The target is 2-amino-4-hydroxy-6-hydroxymethyldihydropteridine pyrophosphokinase from a Deltaproteobacteria bacterium: MRYYLGLGSNLGDSKAYLREALTLIEKQGLGKVIAKSSLYRTEPMGNPNQDWYWNAVVLVESEQGPQEMMKGLLAIEEKLGRKRAQKGKNLPRTIDLDILLADDMIIKGDELIIPHPRMEGRRFVLEPLSELDSNLVHPLLKKTIGELLSELKDSGVVEKVNEKL

The starting design is a 79-residue minibinder: MSERERIAEELLEFARRNGFKIVLDDDDDEANAAFLAYVMYRRGFTDPEDRRLLRRFLREFRGISLEEYRREIERAARQ

This is the structural model for those sequences.
């Protein structure tokens, strides 16, 4: 099964956290990273003087089902210092790992929704995902990632860094 | 067959004829029907019968109008 995963960090050495997350994905048997986007950075909306968010998207080929993938990603987040029960949803995080897509499947489960329920409104997801495959079809919305990106109404700044993850 | 059972079957047929590959992981028929109705709403209506089916679902399972449902979905998306 092929997974598109979203990665984010805005606390500490964010690039190092993103790269360590990829190493742990493979080392812990969750799958093989077969494609990586460039790094992207976004200015924080709530406090313009805080550190930037860093984002990327990766394609992972895996023998794991979506529930096992989710559990593995949560374990990596915990290992890298993210606390699950944080007060306030805008707190800085060492690492944030999300399942964006799992093949062309639509999955609803406890604490697991695929496609990611808010990805089509997030430039920091759609830009790196479009870098990997702008012709990829969102299985629920029946639109390509390129179309979703072109339809964004949010004018937030997401900057592609000339550096691969 | 109850009206609720008919609605749930029609929602499954909507998903099948639109080529959705949907995996449901609980045994709650009402929760499954609610998720299928959500998929229909998010996909949008290309057939007037689909909008009528969603209205039947909302009346029978939720007791709310389509406008109330739209507001509920929009509110949840902002959280």
């Amino acid at each position: 099964m092929r997974y598109y995963l979203g990665l984010g960090s805005n606390l500490g050495d964010s690039k190092a956290y993103l790269r360590e997350a990829l190493t742990l994905i493979e080392k812990q048997g969750l799958g093989k990273v077969i494609a990586k986007s460039s790094l992207y950075r976004t200015e924080p909306m709530g406090n313009p003087n805080q550190d930037w968010y860093w984002n990327a998207v990766v394609l992972v080929e895996s023998e794991q089902g979506p529930q096992e993938m989710m559990k593995g990603l949560l374990a990596i987040e915990e290992k890298l210092g993210r606390k699950r029960a944080q007060k306030g949803k805008n707190l800085p995080r060492t690492i944030d790992l999300d399942i964006l897509l799992a093949d062309d499947m639509i999955i609803k489960g406890d604490e697991l929704i695929i496609p990611h329920p808010r990805m089509e409104g997030r430039r920091f997801v759609l830009e790196p995902l479009s870098e990997l495959d702008s012709n990829l079809v969102h299985p629920l919305l029946k639109k390509t990632i390129g179309e979703l990106l072109s339809e964004l109404k949010d004018s937030g700044v997401v900057e592609k860094v000339n550096e691969k993850l | 067959m109850s009206e609720r059972e008919r609605i749930a079957e029609e929602l499954l047929e909507f998903a099948r004829r639109n080529g959705f590959k949907i995996v449901l992981d609980d045994d709650d028929d009402e929760a499954n029907a609610a998720f299928l109705a959500y998929v229909m709403y998010r996909r949008g209506f290309t057939d007037p019968e689909d909008r009528r089916l969603l209205r039947r679902f909302l009346r029978e399972f939720r007791g709310i109008s389509l406008e109330e449902y739209r507001r509920e979905i929009e509110r949840a998306a902002r959280q």

The site has two parts. Along a target strand, binder K21 and V23 make backbone hydrogen bonds with I106 and K108, binder F20, I22 and F35 pack on I106, and K21 forms a salt bridge with target D104. Nearby, V39, R42 and R43 of binder helix 2 meet the target loop bearing L140 and K142, and R42 pairs with target E120.

All structures and binding outcomes here come from computation, and none from measurement. Each mutant is compared with the template, the best design so far.

## Mutant 1: R42K

R42K is predicted to strengthen binding greatly. Lysine keeps arginine's salt bridge with target E120 and its packing on L140, and also reaches L141. Binder D25 gains a backbone hydrogen bond with target K108. The slimmer cation may let the binder settle more closely. This mutant becomes the template.

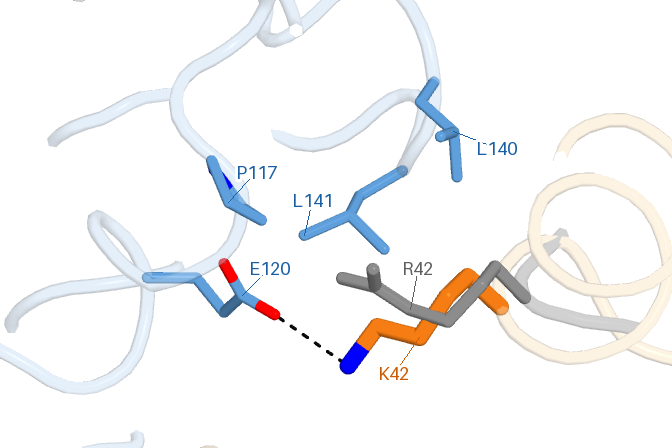
R42K near target P117, E120, L140 and L141, with the old side chain gray, the new one orange and target residues blue. In every panel, a dashed line is a polar contact in that particular model; a bond that most other predictions lack is treated as absent in the text.

## Mutant 2: A31L/Y38M

A31L/Y38M is inferior by the score. In helix 2, A31 only grazes target K108, and Y38 grazes P117 and L140; neither replacement makes a steady contact. Binder L24 gains packing on target K108 and K42 a hydrogen bond to the P117 backbone, but F35 loses I107 and K42 loses L141. The cost cannot be assigned to either mutation alone, and neither is kept.

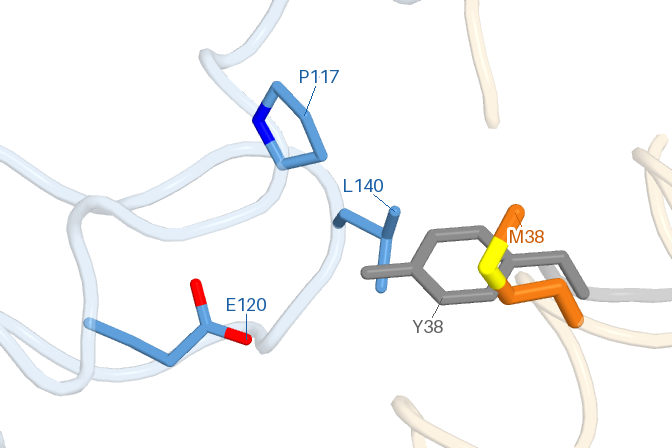
Y38M with target P117, E120 and L140.

## Mutant 3: K42S

K42S is predicted to diminish binding sharply, so K42 stays. The mutant has no reliable docking position. Serine is uncharged and probably too short to replace lysine's reach to target E120, L140 and L141.

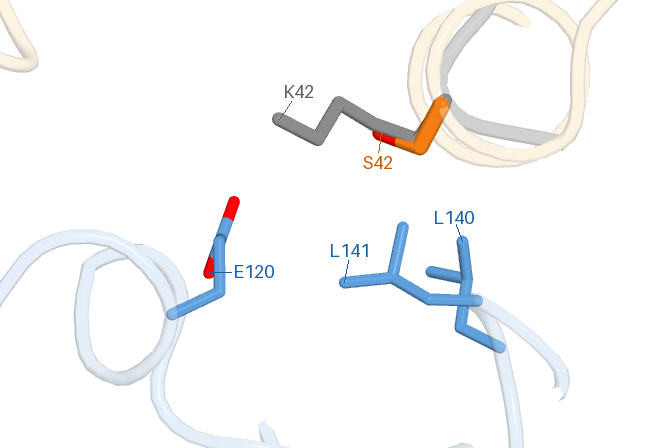
K42S, overlaid on the template's pose, with target E120, L140 and L141.

## Mutant 4: F20L/Q79M

F20L/Q79M is predicted to bind more weakly and is dropped. In the loop before the binder's strand, F20 spans target I106, L140 and K142, whereas leucine holds only I106. Terminal residue 79 just brushes target R118 and R122 in either form. Binder F35 loses I107, while R43 gains a hydrogen bond to the L140 backbone but approaches the like charge of K142. Lost packing and repulsion may both contribute.

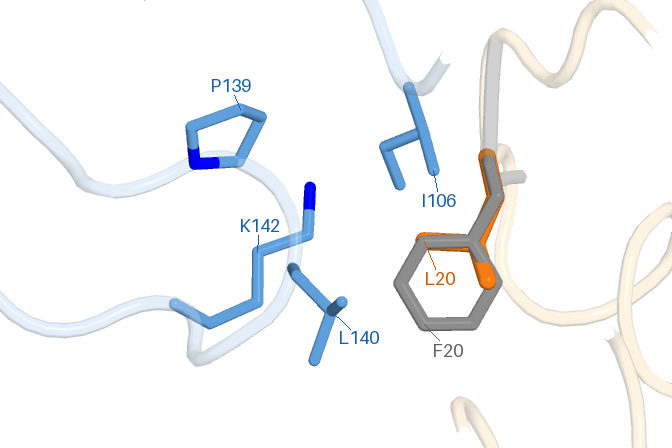
F20L with target I106, P139, L140 and K142.

## Mutant 5: K21E

K21E is predicted to weaken binding severely. The template's lysine packs on target D104 and forms a salt bridge with it, while its backbone bonds to I106. Glutamate presumably turns that attraction into repulsion, and no dependable complex emerges. K21 remains.

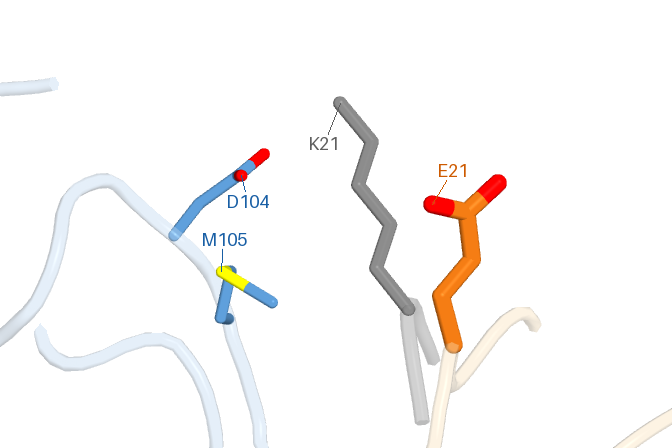
K21E with target D104 and M105.

## Mutant 6: D25L

D25L is predicted to bind far more tightly. Just past the binder's strand, aspartate offers only its backbone hydrogen bond with target K108. Leucine preserves that bond and packs on I107, K108 and G109. A nonpolar side chain probably covers this patch without the cost of stripping water from a charge. The template now carries D25L/R42K.

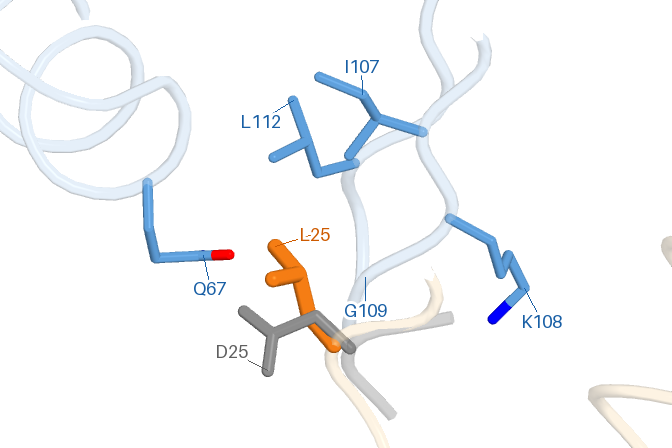
D25L with target Q67, I107, K108, G109 and L112.

## Mutant 7: F35Y

F35Y is inferior by the score and is set aside. From helix 2, phenylalanine lies across target I106, I107 and K108. Tyrosine loses I107, as does binder V23, although L24 gains packing on K108. The added hydroxyl may fit poorly against this largely nonpolar surface.

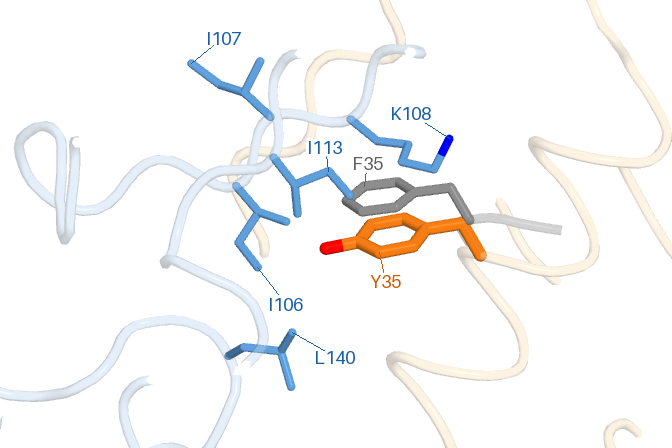
F35Y with target I106, I107, K108, I113 and L140.

## Mutant 8: F20V

F20V is predicted to diminish binding substantially. Valine loses target L140 and K142 and scarcely reaches I106, suggesting that it is too short. Binder F35 also loses I107. New contacts, from binder L24 to K108, L25 to L112 and R43 to the P139 backbone, apparently do not compensate. The template stands.

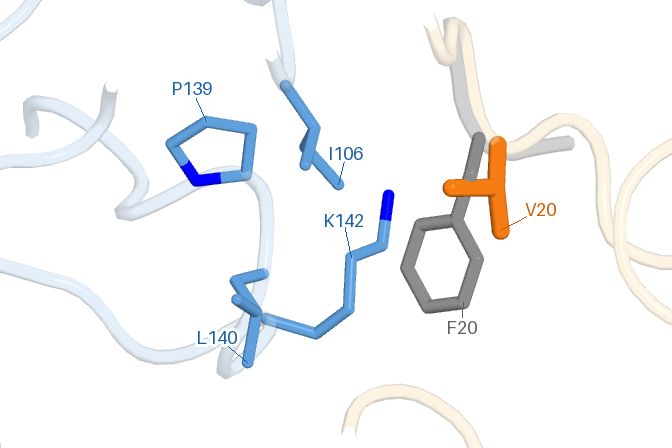
F20V with target I106, P139, L140 and K142.

## Mutant 9: L25N

L25N is predicted to bind much more weakly, and leucine is retained. Asparagine only skims target K108, losing both the packing along I107 to G109 and the backbone hydrogen bond. The two side chains are similar in size, so polarity is the likelier problem.

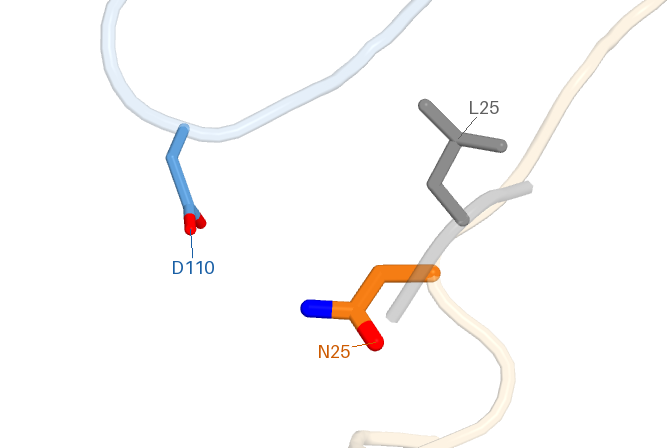
L25N near target D110, with the old binder overlaid on the new pose.

## Mutant 10: L24Y

L24Y is far inferior by the score. This binder strand residue makes little contact with target K108 as leucine and packs on it as tyrosine. However, binder V23 and F35 lose I107, and K21 loses its packing on D104, while L25 picks up L112. The larger ring may shift the strand at its neighbors' expense. It is not adopted.

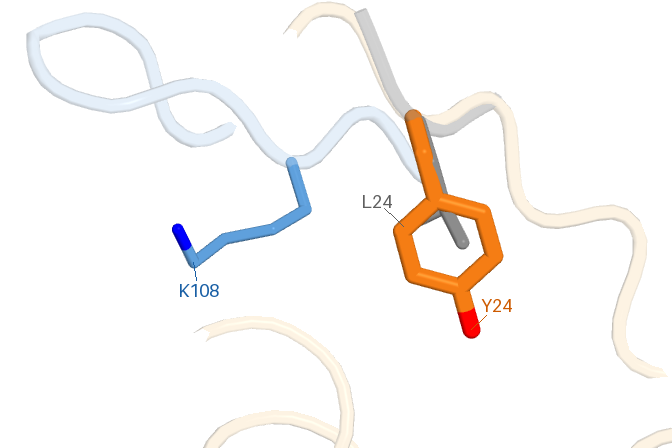
L24Y with target K108.

## Mutant 11: L24E

L24E is predicted to weaken binding markedly and is discarded. Despite its opposite charge, glutamate forms no salt bridge with target K108 and, like leucine, hardly meets it. Binder K42 gains a hydrogen bond to the P117 backbone, and F35 again loses I107. These changes do little to explain so large a drop; L24 may help support the binder's own structure.

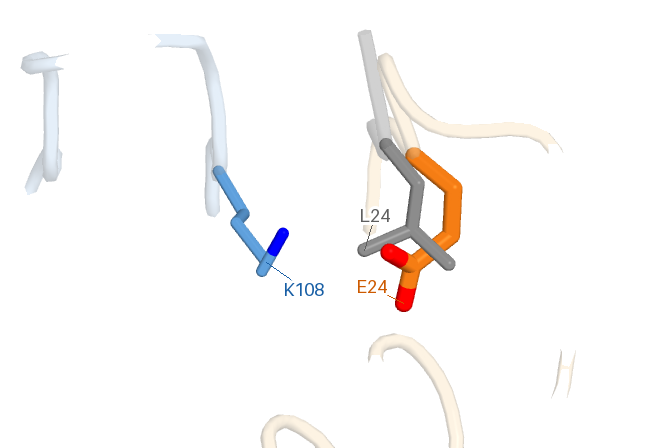
L24E with target K108.

## Mutant 12: L25H/A77E

L25H/A77E is predicted to diminish binding greatly. Histidine merely brushes target K108 and G109, giving up leucine's packing and backbone hydrogen bond. In helix 4, A77 lightly touches target R118, whereas glutamate sits near the like-charged E120. Either change could be responsible, though the losses at position 25 resemble those of L25N. Neither is carried forward.

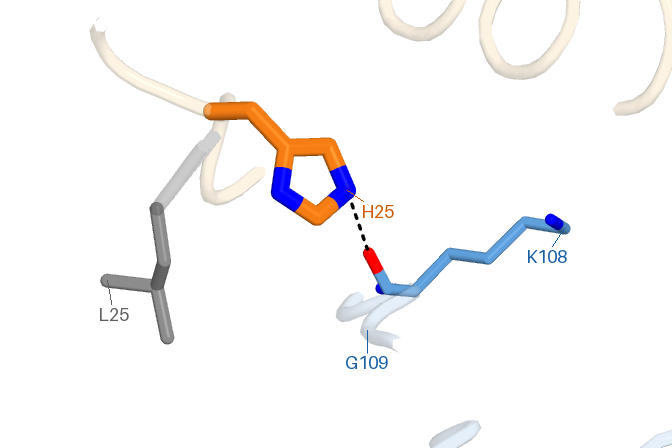
L25H with target K108 and G109, the old binder overlaid on the new pose.

## Mutant 13: F35L

F35L is predicted to bind far more weakly, leaving the template unchanged. Leucine keeps target K108 but loses I106 and I107. Binder L25 also loses G109 and R43 loses K142, although Y38 gains L140. Being nonpolar seems insufficient here without the breadth of a ring.

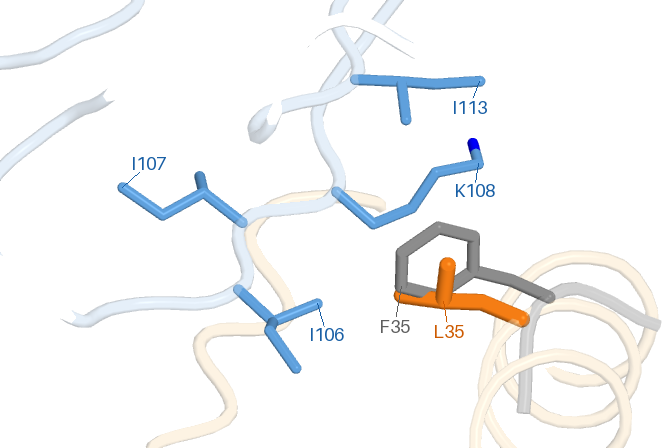
F35L with target I106, I107, K108 and I113.

## Mutant 14: F35E

F35E is predicted to weaken binding drastically and is not kept. No convincing bound arrangement is found. Glutamate removes the ring that covers target I106 to K108 and would probably bury a charge against the isoleucines.

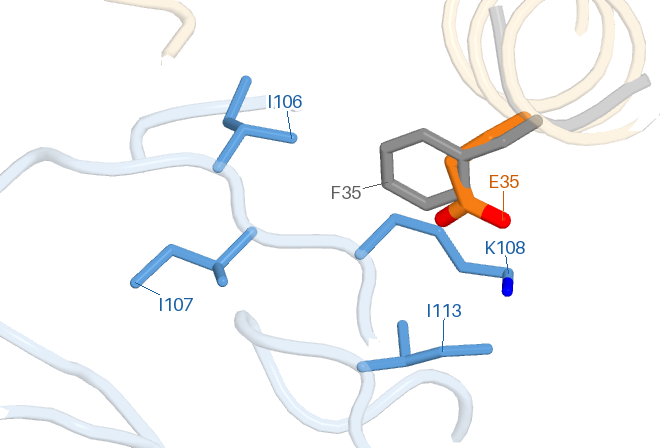
F35E, overlaid on the template's pose, with target I106, I107, K108 and I113.

## Mutant 15: F20L/R43H

F20L/R43H is predicted to boost binding and becomes the template. L20 again holds target I106 while giving up L140 and K142. H43 keeps arginine's packing on K142 and adds a hydrogen bond to the L140 backbone. R43 makes such a bond in mutant 4 too, but with a like charge close by, so mostly neutral histidine may suit a shorter residue 20 better. Neither mutation is tested alone, so the gain belongs to the pair.

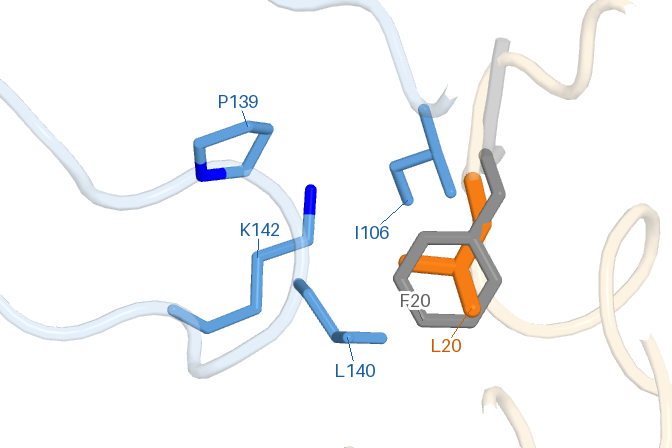
F20L with target I106, P139, L140 and K142.

## What the target wants

The best design carries F20L/D25L/R42K/R43H and is far superior to the start by the score, with a confidently predicted interface: MSERERIAEELLEFARRNGLKIVLLDDDDEANAAFLAYVMYKHGFTDPEDRRLLRRFLREFRGISLEEYRREIERAARQ

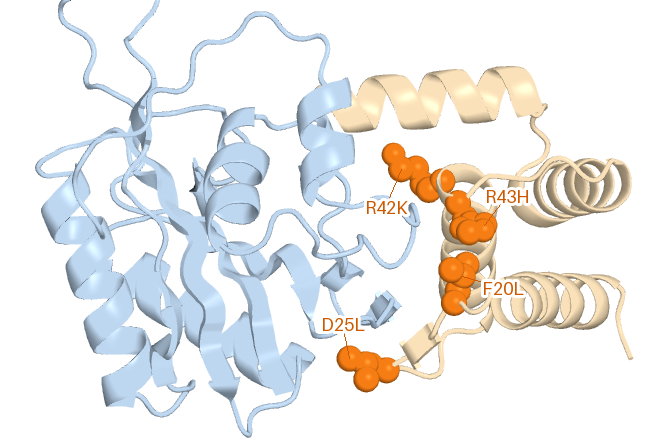
The final complex, with the target pale blue, the binder pale orange and side chains that differ from the start as orange spheres.

Along the target strand, the predictions favor backbone pairing of binder residues 21, 23 and 25 with I106 and K108, backed by nonpolar packing from I22, V23 and L25. They prefer phenylalanine at 35, which in the final design covers target I106 to K108 and I113, and leucine at 24 despite its slight contact.

They also favor lysines at binder 21 and 42, facing target D104 and E120. At the target's L140 loop, V39 and K42 supply packing and H43 a backbone hydrogen bond. Binder position 20 appears to need a sizable nonpolar residue on I106: phenylalanine, or leucine when paired with H43.

The predictions disfavor charge reversal at 21, short side chains at 20 or 42, polar residues at 25, tyrosine or glutamate at 24, and smaller or more polar replacements for F35.